# Antibody variants against the SPT6 SH2 domain

The target was the SH2 domain of the transcription elongation factor SPT6 from Candida albicans. Its modelled binding site spanned strands, helices and loops, and presented both charged and hydrophobic side chains.

Target sequence: PFYRNFNYKQAEEYLAPQNVGDYVIRPSSKGASYLTITWKVGNNLFQHLLVEERSRGRFKEYIVDGKTYEDLDQLAFQHIQVIAKNVTDMVRHPK

Starting antibody Fv: VH: EVTLKESGPALVKPTQTLTLTCTFSGFSLSDEGEQVGWIRQPPGKALEWLANIDFGDEKYYNPSLKNRLTISKDTSKNQVVLTMTNMDPVDTATYYCARERNFSFDVWGQGTMVTVSS VL: DIQMTQSPSSLSASVGDRVTITCLASEDNILLVAWYQQKPGKAPKLLIYAAATLQSGVPSRFSGSGSGTDYTLTISSLQPEDFATYYCQQYRNYLYTFGGGTKVEIK

A model of the two together, with the target as the first chain:
């Protein structure tokens, strides 16, 4: 549902007015076996995650940094949740 | 396995230009999200970030050194090159290249010592 | 100017002690803070990123915490192999800024 046919600049432009933690899933310039998750880390700050997609029979698996996921949304949520929570907590509670 | 290795001269004279090459394996700067950076450390002193280059050929420089630094890449050779002009004895340091992940440097080269003296 | 003020500059502790190292950022904002260990003659090793996330392969006695401008690295039970210099590093607006370092010596 968050899939867009964007290159990395289009993804950043799309996310720029969005909220921290918002993301898109898009094609990778590395090839058809790869996807990229781009997400907003902060004002004009984005991260691009390269995700390898492998077929296992009728199922697919997704690999980032040696970790394997069965669900692309789970992968995005777990990675983004860790960093976005730390960033959001820092911004929400200035001293 | 990700590895990086620095190469370049061990001795440079004042005013000369330093050229350092980082050769890496286990990842490619054609892969979206990848970045490589350079960090130096004078003997007995703290680390100082110099520059980064990313997969999209965007370049980021330490503002205090921006007029002296140029970073470039050769993606086909898995190389990143840093040049630093007008070297001075205070620039004597160990120079590291490192892979950037999650806004930090997760894999470092062994470093190369560069001495600037007459 | 973005600065990281790291304290103390050095400390001595015994094996088994709890050790805390502090970094103060000059501004609070979207801060991504990392911690590194460096042993003499070696490259730095990443311990913690995103303020509190432990890097793979790093012992659980290392932890990071903090918010706003105040960040800490804690070693819950100091081991002989933890003799090293520790550096914090923040990321803000495409820039990486390191603290001055804390040398940890084993008594």
């Amino acid at each position: 549902p968050f899939y867009r046919n964007f290159n990395y600049k289009q993804a950043e432009e799309y996310l720029a007015p969005q909220n921290v933690g918002d993301y898109v899933i898009r094609p990778s310039s590395k090839g058809a076996s790869y996807l990229t998750i781009t997400w907003k880390v902060g004002n004009n700050l984005f991260q691009h995650l390269l995700v390898e997609e492998r077929s296992r029979g009728r199922f697919k698996e997704y690999i980032v940094d040696g970790k394997t996921y069965e669900d692309l949304d789970q992968l995005a949520f777990q990675h983004i949740q860790v960093i976005a929570k730390n960033v959001t907590d820092m911004v929400r509670h200035p001293k | 396995e990700v590895t990086l290795k620095e190469s370049g001269p061990a001795l440079v004279k004042p005013t000369q230009t330093l050229t350092l090459t980082c050769t890496f394996s286990g990842f490619s700067l054609s892969d979206e999200g990848e970045q490589v950076g350079w960090i130096r450390q004078p003997p007995g002193k703290a680390l100082e970030w110099l520059a980064n280059i990313d997969f999209g050929d965007e370049k980021y420089y330490n503002p205090s050194l921006k007029n002296r630094l140029t970073i470039s890449k050769d993606t086909s050779k898995n190389q990143v090159v840093l040049t630093m002009t007008n070297m001075d004895p205070v620039d004597t340091a160990t120079y590291y290249c490192a892979r950037e992940r999650n806004f930090s440097f997760d894999v470092w080269g062994q470093g190369t010592m560069v001495t600037v003296s007459s | 100017d973005i600065q990281m003020t790291q304290s103390p500059s050095s400390l001595s502790a015994s094996v088994g002690d709890r050790v805390t190292i502090t970094c103060l950022a000059s501004e609070d904002n979207i801060l991504l803070v990392a911690w590194y260990q460096q042993k003499p003659g070696k490259a730095p090793k990443l311990l913690i990123y995103a303020a509190a996330t432990l890097q793979s392969g790093v012992p659980s006695r290392f932890s990071g915490s903090g918010s706003g401008t105040d960040y800490t690295l804690t070693i819950s039970s100091l081991q002989p192999e933890d003799f090293a210099t520790y550096y914090c590093q923040q990321y803000r607006n495409y820039l990486y800024t390191f603290g001055g370092g804390t040398k940890v010596e084993i008594k």

All structures and binding outcomes here came from computation, not experiment. HC and LC denote the antibody's heavy and light chains, each numbered sequentially. Each variant was compared with its parent, the best design at that point.

## HC F55L

F was changed to L at HC position 55, where the ring had rested against target Y8 and H48. Per the model, the replacement probably impaired recognition of the target, and the parent was kept. No reliable bound arrangement emerged, so new contacts could not be assigned. Leucine may have been a poor substitute for a flat ring beside these aromatic residues.

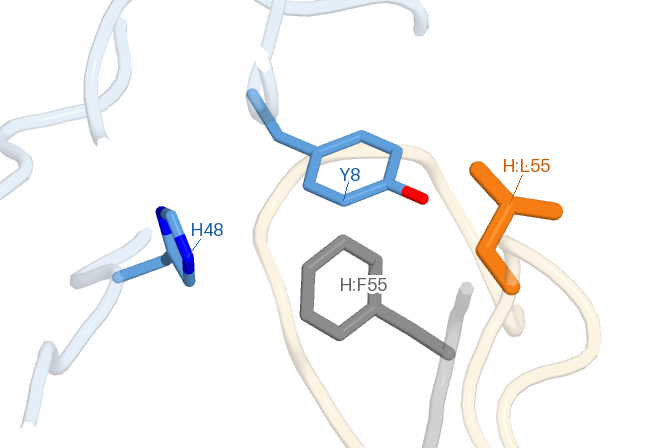
HC F55L near target Y8 and H48, with the old side chain gray, the new one orange and target residues blue. Dashes in these pictures mark polar contacts in a single prediction; the text counts only contacts that most of the models share.

## HC E58R

The replacement of E to R at HC position 58 altered a residue with no persistent target contact. In this variant, the predicted interaction was strengthened, and it became the parent. Arginine formed a salt bridge with target E12, probably turning an unfavorable pairing of like charges into an attraction.

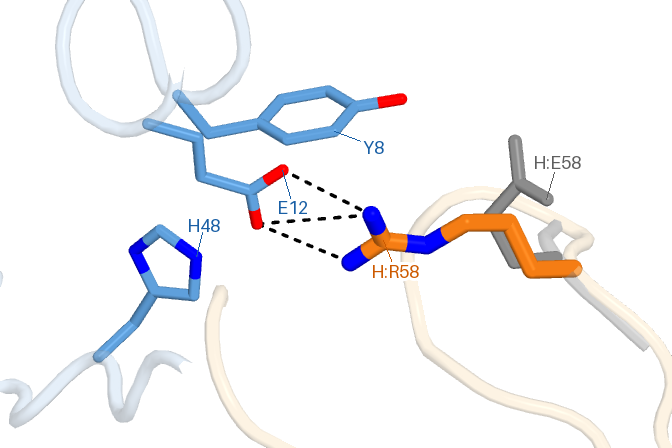
HC E58R with target Y8, E12 and H48.

## HC E32D

E was changed to D at HC position 32, which had formed a salt bridge with target R26 and a hydrogen bond with T36. The computed outcome for binding was an improvement, and the replacement was carried forward. Aspartate kept both interactions and also packed against target T36, while HC R58 gained contact with target Y8. The shorter side chain may have held the same charge in a closer fit.

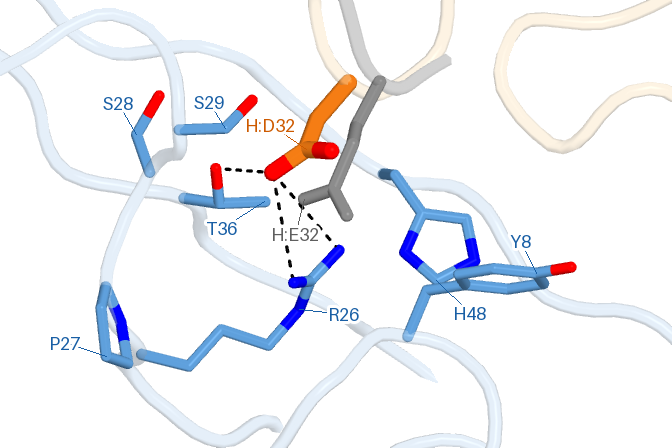
HC E32D among target residues including Y8, R26, T36 and H48.

## HC D32Q

D to Q at HC position 32 replaced the acid that engaged target R26 and T36. Of the two designs, the parent was by far the better predicted binder. Glutamine hydrogen-bonded to target R26 and touched Y8, but lacked the salt bridge and the T36 contacts. Packing of HC D31 on target L50 and HC R58 on target Y8 also disappeared. Since the similarly sized glutamate had paired with target R26, the missing charge was the likeliest cause.

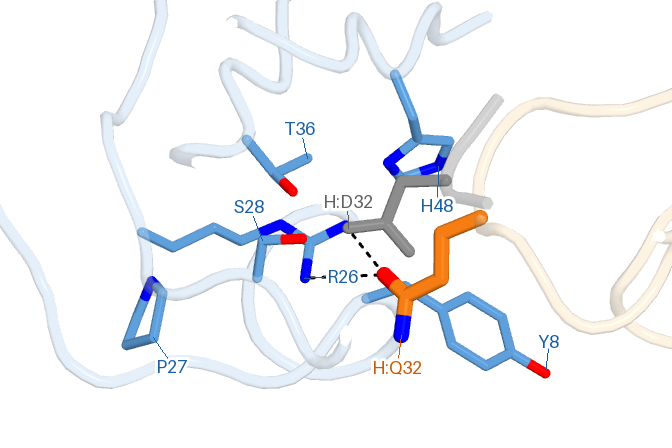
HC D32Q among target residues including Y8, R26 and T36.

## HC F55L with D32 and R58

F to L at HC position 55 was tested on the updated parent, where the ring still met target Y8 and H48. It was judged a heavy loss for predicted binding and was dropped. Again the variant could not be placed with confidence, consistent with a need for the broad aromatic surface.

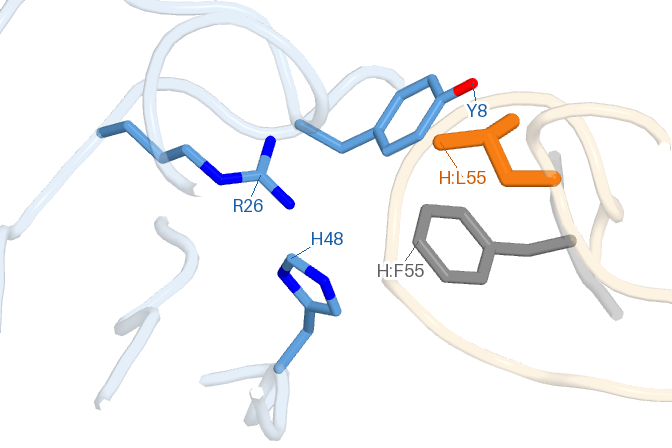
HC F55L with target Y8, R26 and H48.

## HC G56A

G was changed to A at HC position 56, which had only grazed target Y8. Per the model, recognition probably remained intact, and the parent stood. The added methyl group lay against target Y8, apparently contributing little.

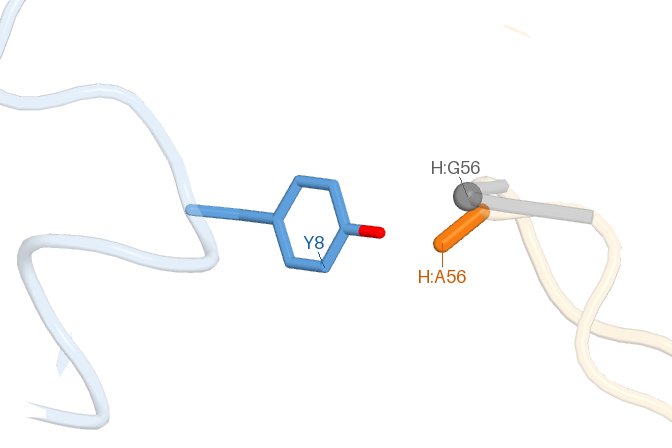
HC G56A beside target Y8.

## HC G33L

G to L at HC position 33 enlarged a residue in marginal contact with target H48. In this variant, the predicted interaction was greatly weakened, so glycine stayed. Leucine contacted target T36, H48, L49 and L50, while HC D31 lost its packing on L50. The bulk may have crowded the strand surface or distorted a loop that needed glycine's flexibility.

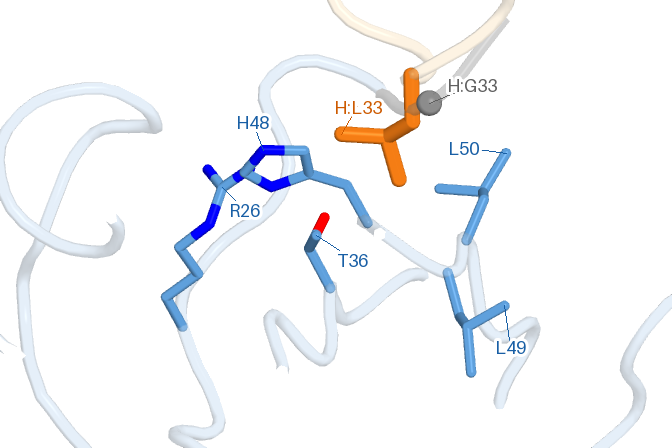
HC G33L with target R26, T36, H48, L49 and L50.

## HC F105Y

F was changed to Y at HC position 105, which had no lasting contact with the target. Computed binding was essentially unchanged, and the parent was retained. Tyrosine likewise stayed off the target, which probably explained the tolerance. A new hydrogen bond from HC D32 to target S29 brought no evident benefit.

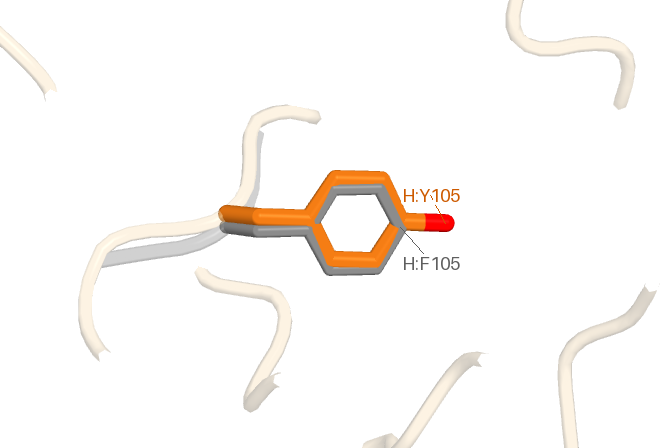
HC F105Y, with no target residue near enough to be drawn.

## HC R58V

R to V at HC position 58 replaced the side chain that paired with target E12 and leaned on Y8. Of the two designs, the better predicted binder was the parent. Valine made no stable target contact, and HC D32 lost its contacts with target T36. Like glutamate before it, valine lacked the long, positively charged side chain that this position appeared to favor.

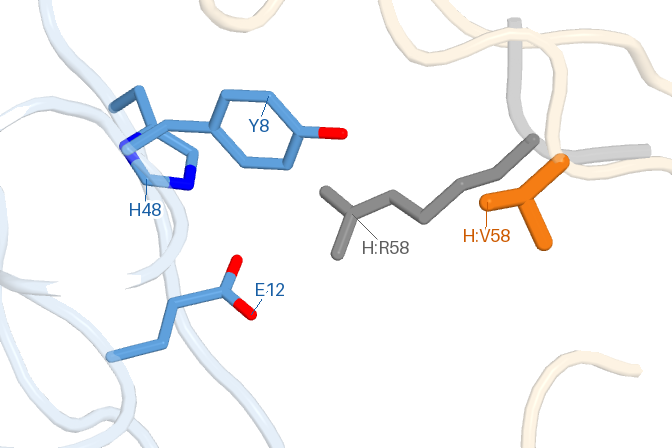
HC R58V with target Y8, E12 and H48.

## HC G56V

G was changed to V at HC position 56, where glycine had brushed target Y8. The replacement was rated neutral for predicted binding and was not adopted. Valine packed against target Y8, while HC R58 ceased to do so. As with alanine, extra contact here seemed to offer no net advantage.

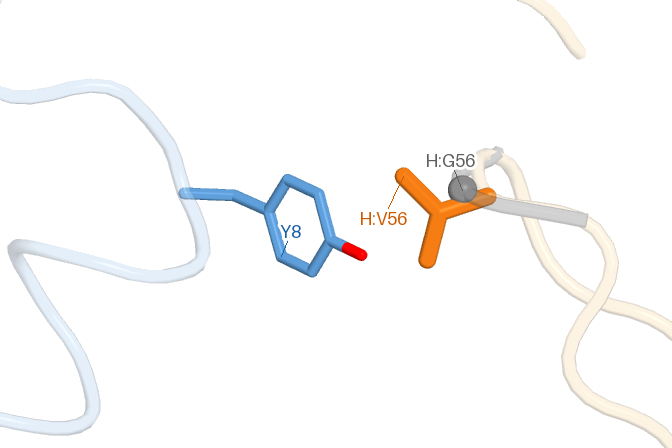
HC G56V beside target Y8.

## HC D31P

D to P at HC position 31 replaced a residue that lay against target K30 and L50 and formed a salt bridge with K30. Per the model, this probably impaired recognition severely, and the parent was kept. No dependable complex was obtained. Proline restricts the backbone and lacks an amide hydrogen, so it may have disturbed the CDR-H1 loop.

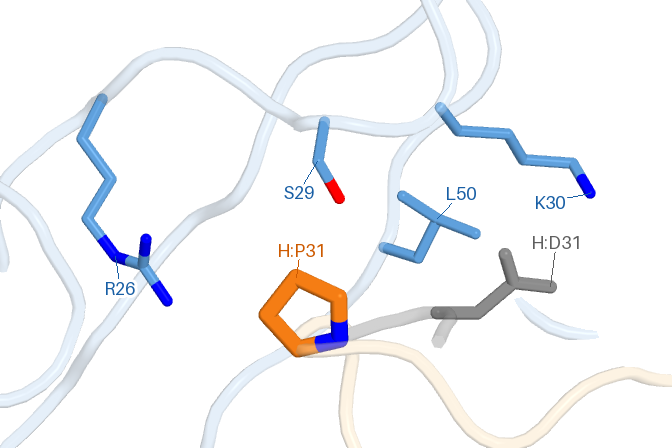
HC D31P overlaid on the parent's pose, with target R26, S29, K30 and L50.

## LC N29T

N was changed to T at LC position 29, which had not consistently touched the target. In this variant, the modelled interaction was preserved, and the parent remained. Threonine made no steady contact either, suggesting a peripheral position.

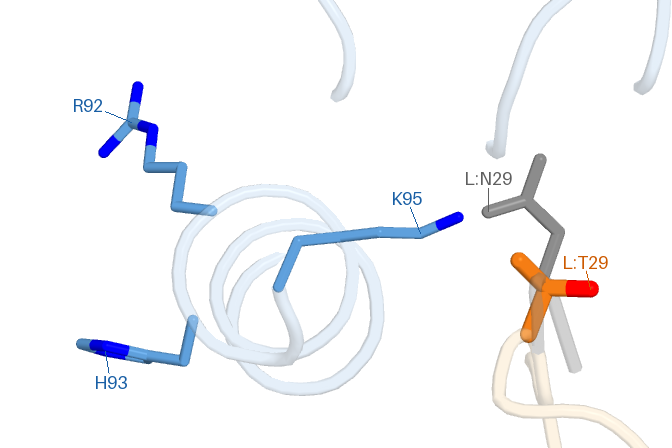
LC N29T with target R92, H93 and K95.

## HC D31T

D was changed to T at HC position 31, the neighbor of target L50 and charge partner of K30. The predicted outcome for binding was little change, and aspartate was retained. Threonine kept the contact with target L50 but not K30, and HC D32 lost its contacts with target T36. The K30 salt bridge thus seemed dispensable, pointing to the backbone as the source of proline's penalty.

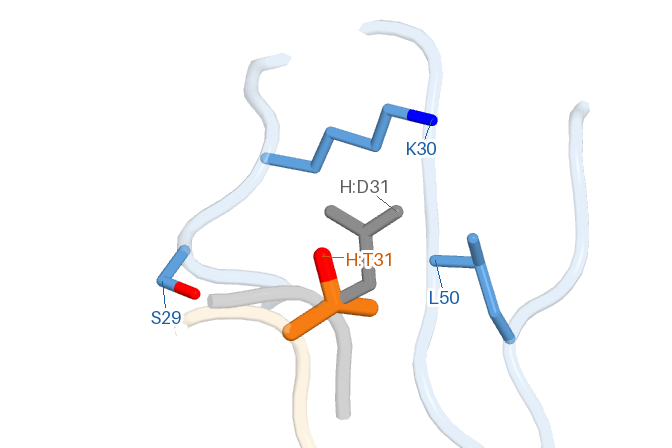
HC D31T with target S29, K30 and L50.

## LC Y94F

Y to F at LC position 94 removed the hydroxyl from a residue hydrogen-bonded to the backbone of target N44. Neither design was the clearly better predicted binder, so the parent stood. Phenylalanine only skimmed target N44. The bond may have been worth little because water could satisfy the same groups.

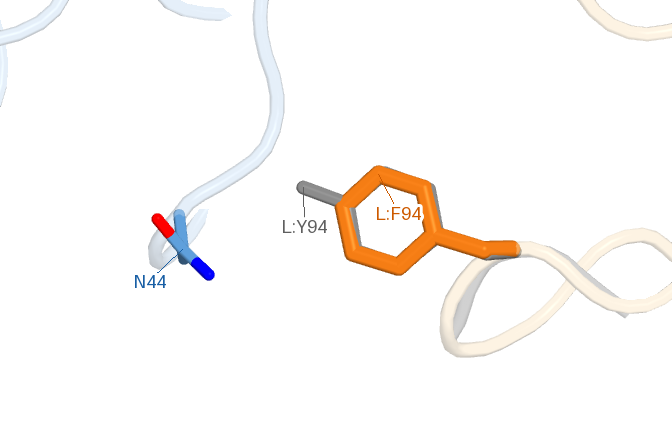
LC Y94F beside target N44.

## LC Y91F

Y was changed to F at LC position 91, whose ring had sat against target L45. The replacement was judged a gain for predicted binding and was carried forward. Phenylalanine kept that contact, LC Y94 joined it on target L45, and HC N102 and F103 gained packing on target I83. Removing the polar hydroxyl may have suited this hydrophobic patch.

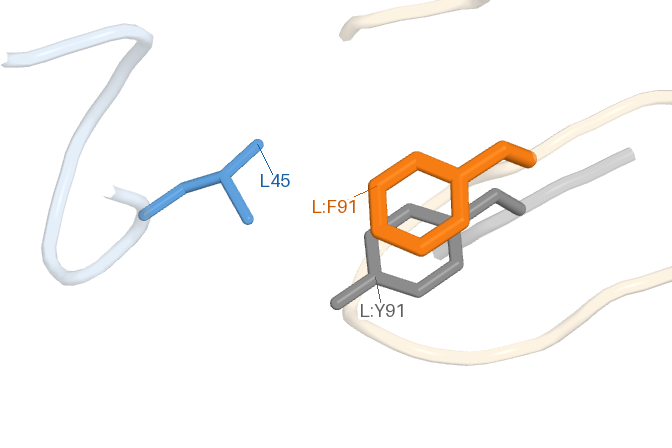
LC Y91F beside target L45.

## LC T53L

T to L at LC position 53 altered a residue resting on target V82. Per the model, recognition was probably left intact, and the parent was kept. Leucine also met target V82, and LC Y71 gained contact with target M90, but HC N102 and F103 lost theirs with target I83. These shifts may have cancelled, or the I83 contacts may have mattered little.

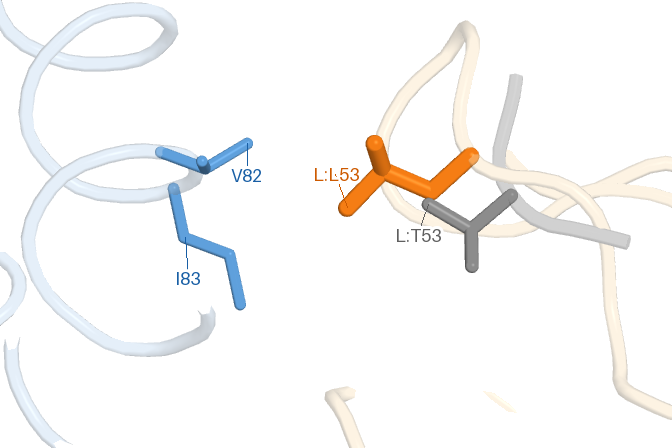
LC T53L with target V82 and I83.

## HC S30E

S was changed to E at HC position 30, which had made a backbone hydrogen bond to target S29. In this variant, the predicted interaction was maintained, and serine stayed. Glutamate made the same bond, presumably because it did not depend on the side chain.

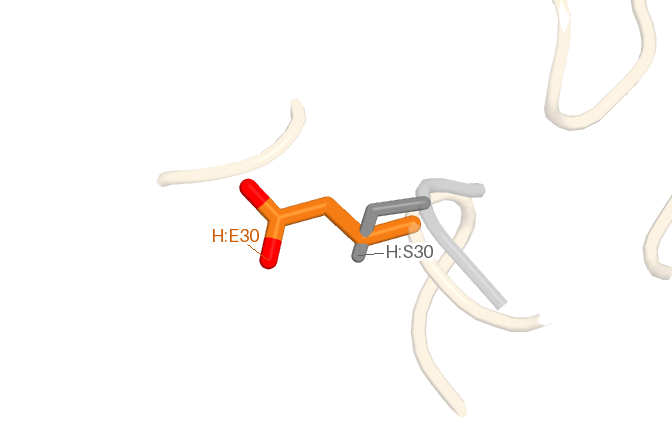
HC S30E, with no target residue within drawing range.

## LC L32I

L was changed to I at LC position 32, which had touched target I83. The computed outcome for binding was no appreciable change, and the parent was retained. Isoleucine contacted target V87 instead, while LC I30 lost that contact, probably an even exchange of hydrophobic packing.

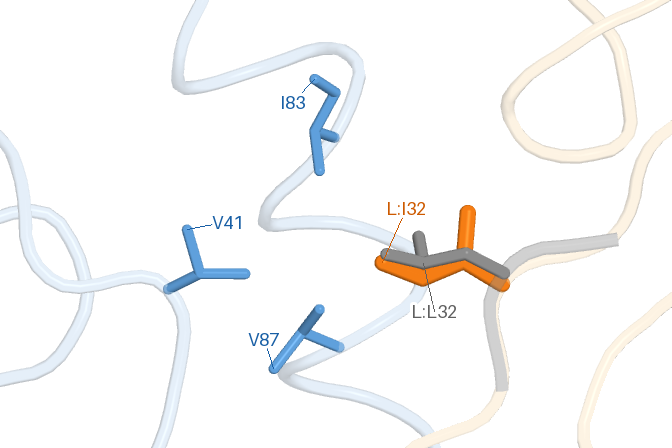
LC L32I with target V41, I83 and V87.

## Combined replacements and target preferences

The best design carried E to D at HC position 32, E to R at HC position 58 and Y to F at LC position 91. Its predicted binding ranked far above that of the starting design, and its interface was modelled with moderate confidence.

Final antibody Fv: VH: EVTLKESGPALVKPTQTLTLTCTFSGFSLSDDGEQVGWIRQPPGKALEWLANIDFGDRKYYNPSLKNRLTISKDTSKNQVVLTMTNMDPVDTATYYCARERNFSFDVWGQGTMVTVSS VL: DIQMTQSPSSLSASVGDRVTITCLASEDNILLVAWYQQKPGKAPKLLIYAAATLQSGVPSRFSGSGSGTDYTLTISSLQPEDFATYYCQQFRNYLYTFGGGTKVEIK

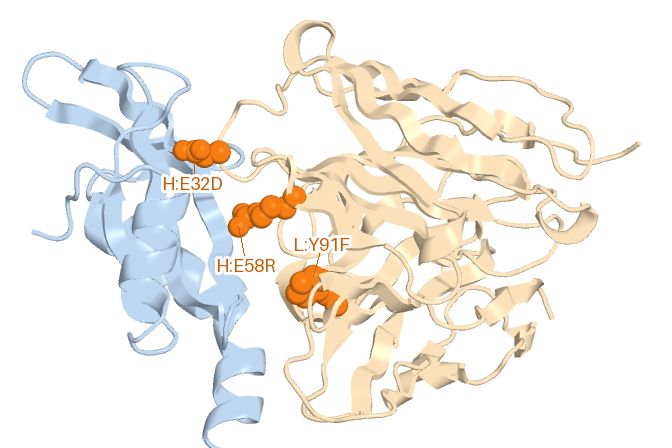
The final complex, with the target pale blue, the antibody pale orange and side chains that differ from the start as orange spheres.

The predictions favored a short acidic side chain at HC position 32 facing target R26, and arginine at HC position 58 reaching target E12. They also favored phenylalanine over leucine at HC position 55, against target Y8 and H48, and over tyrosine at LC position 91, against target L45. In CDR-H3, HC R101 paired with target D65, HC N102 hydrogen-bonded to target Q47, and HC F103 lay against target V41, Q47 and I83, although these positions were never varied.

The replacements tested at HC positions 30, 56 and 105 and LC positions 29, 32, 53 and 94 made little predicted difference, as did threonine at HC position 31, so a gained or lost contact was by itself a poor guide. The predictions argued against proline at HC position 31, neutral glutamine at 32, leucine's bulk at 33, loss of the ring at 55, and an acidic or short nonpolar side chain at 58.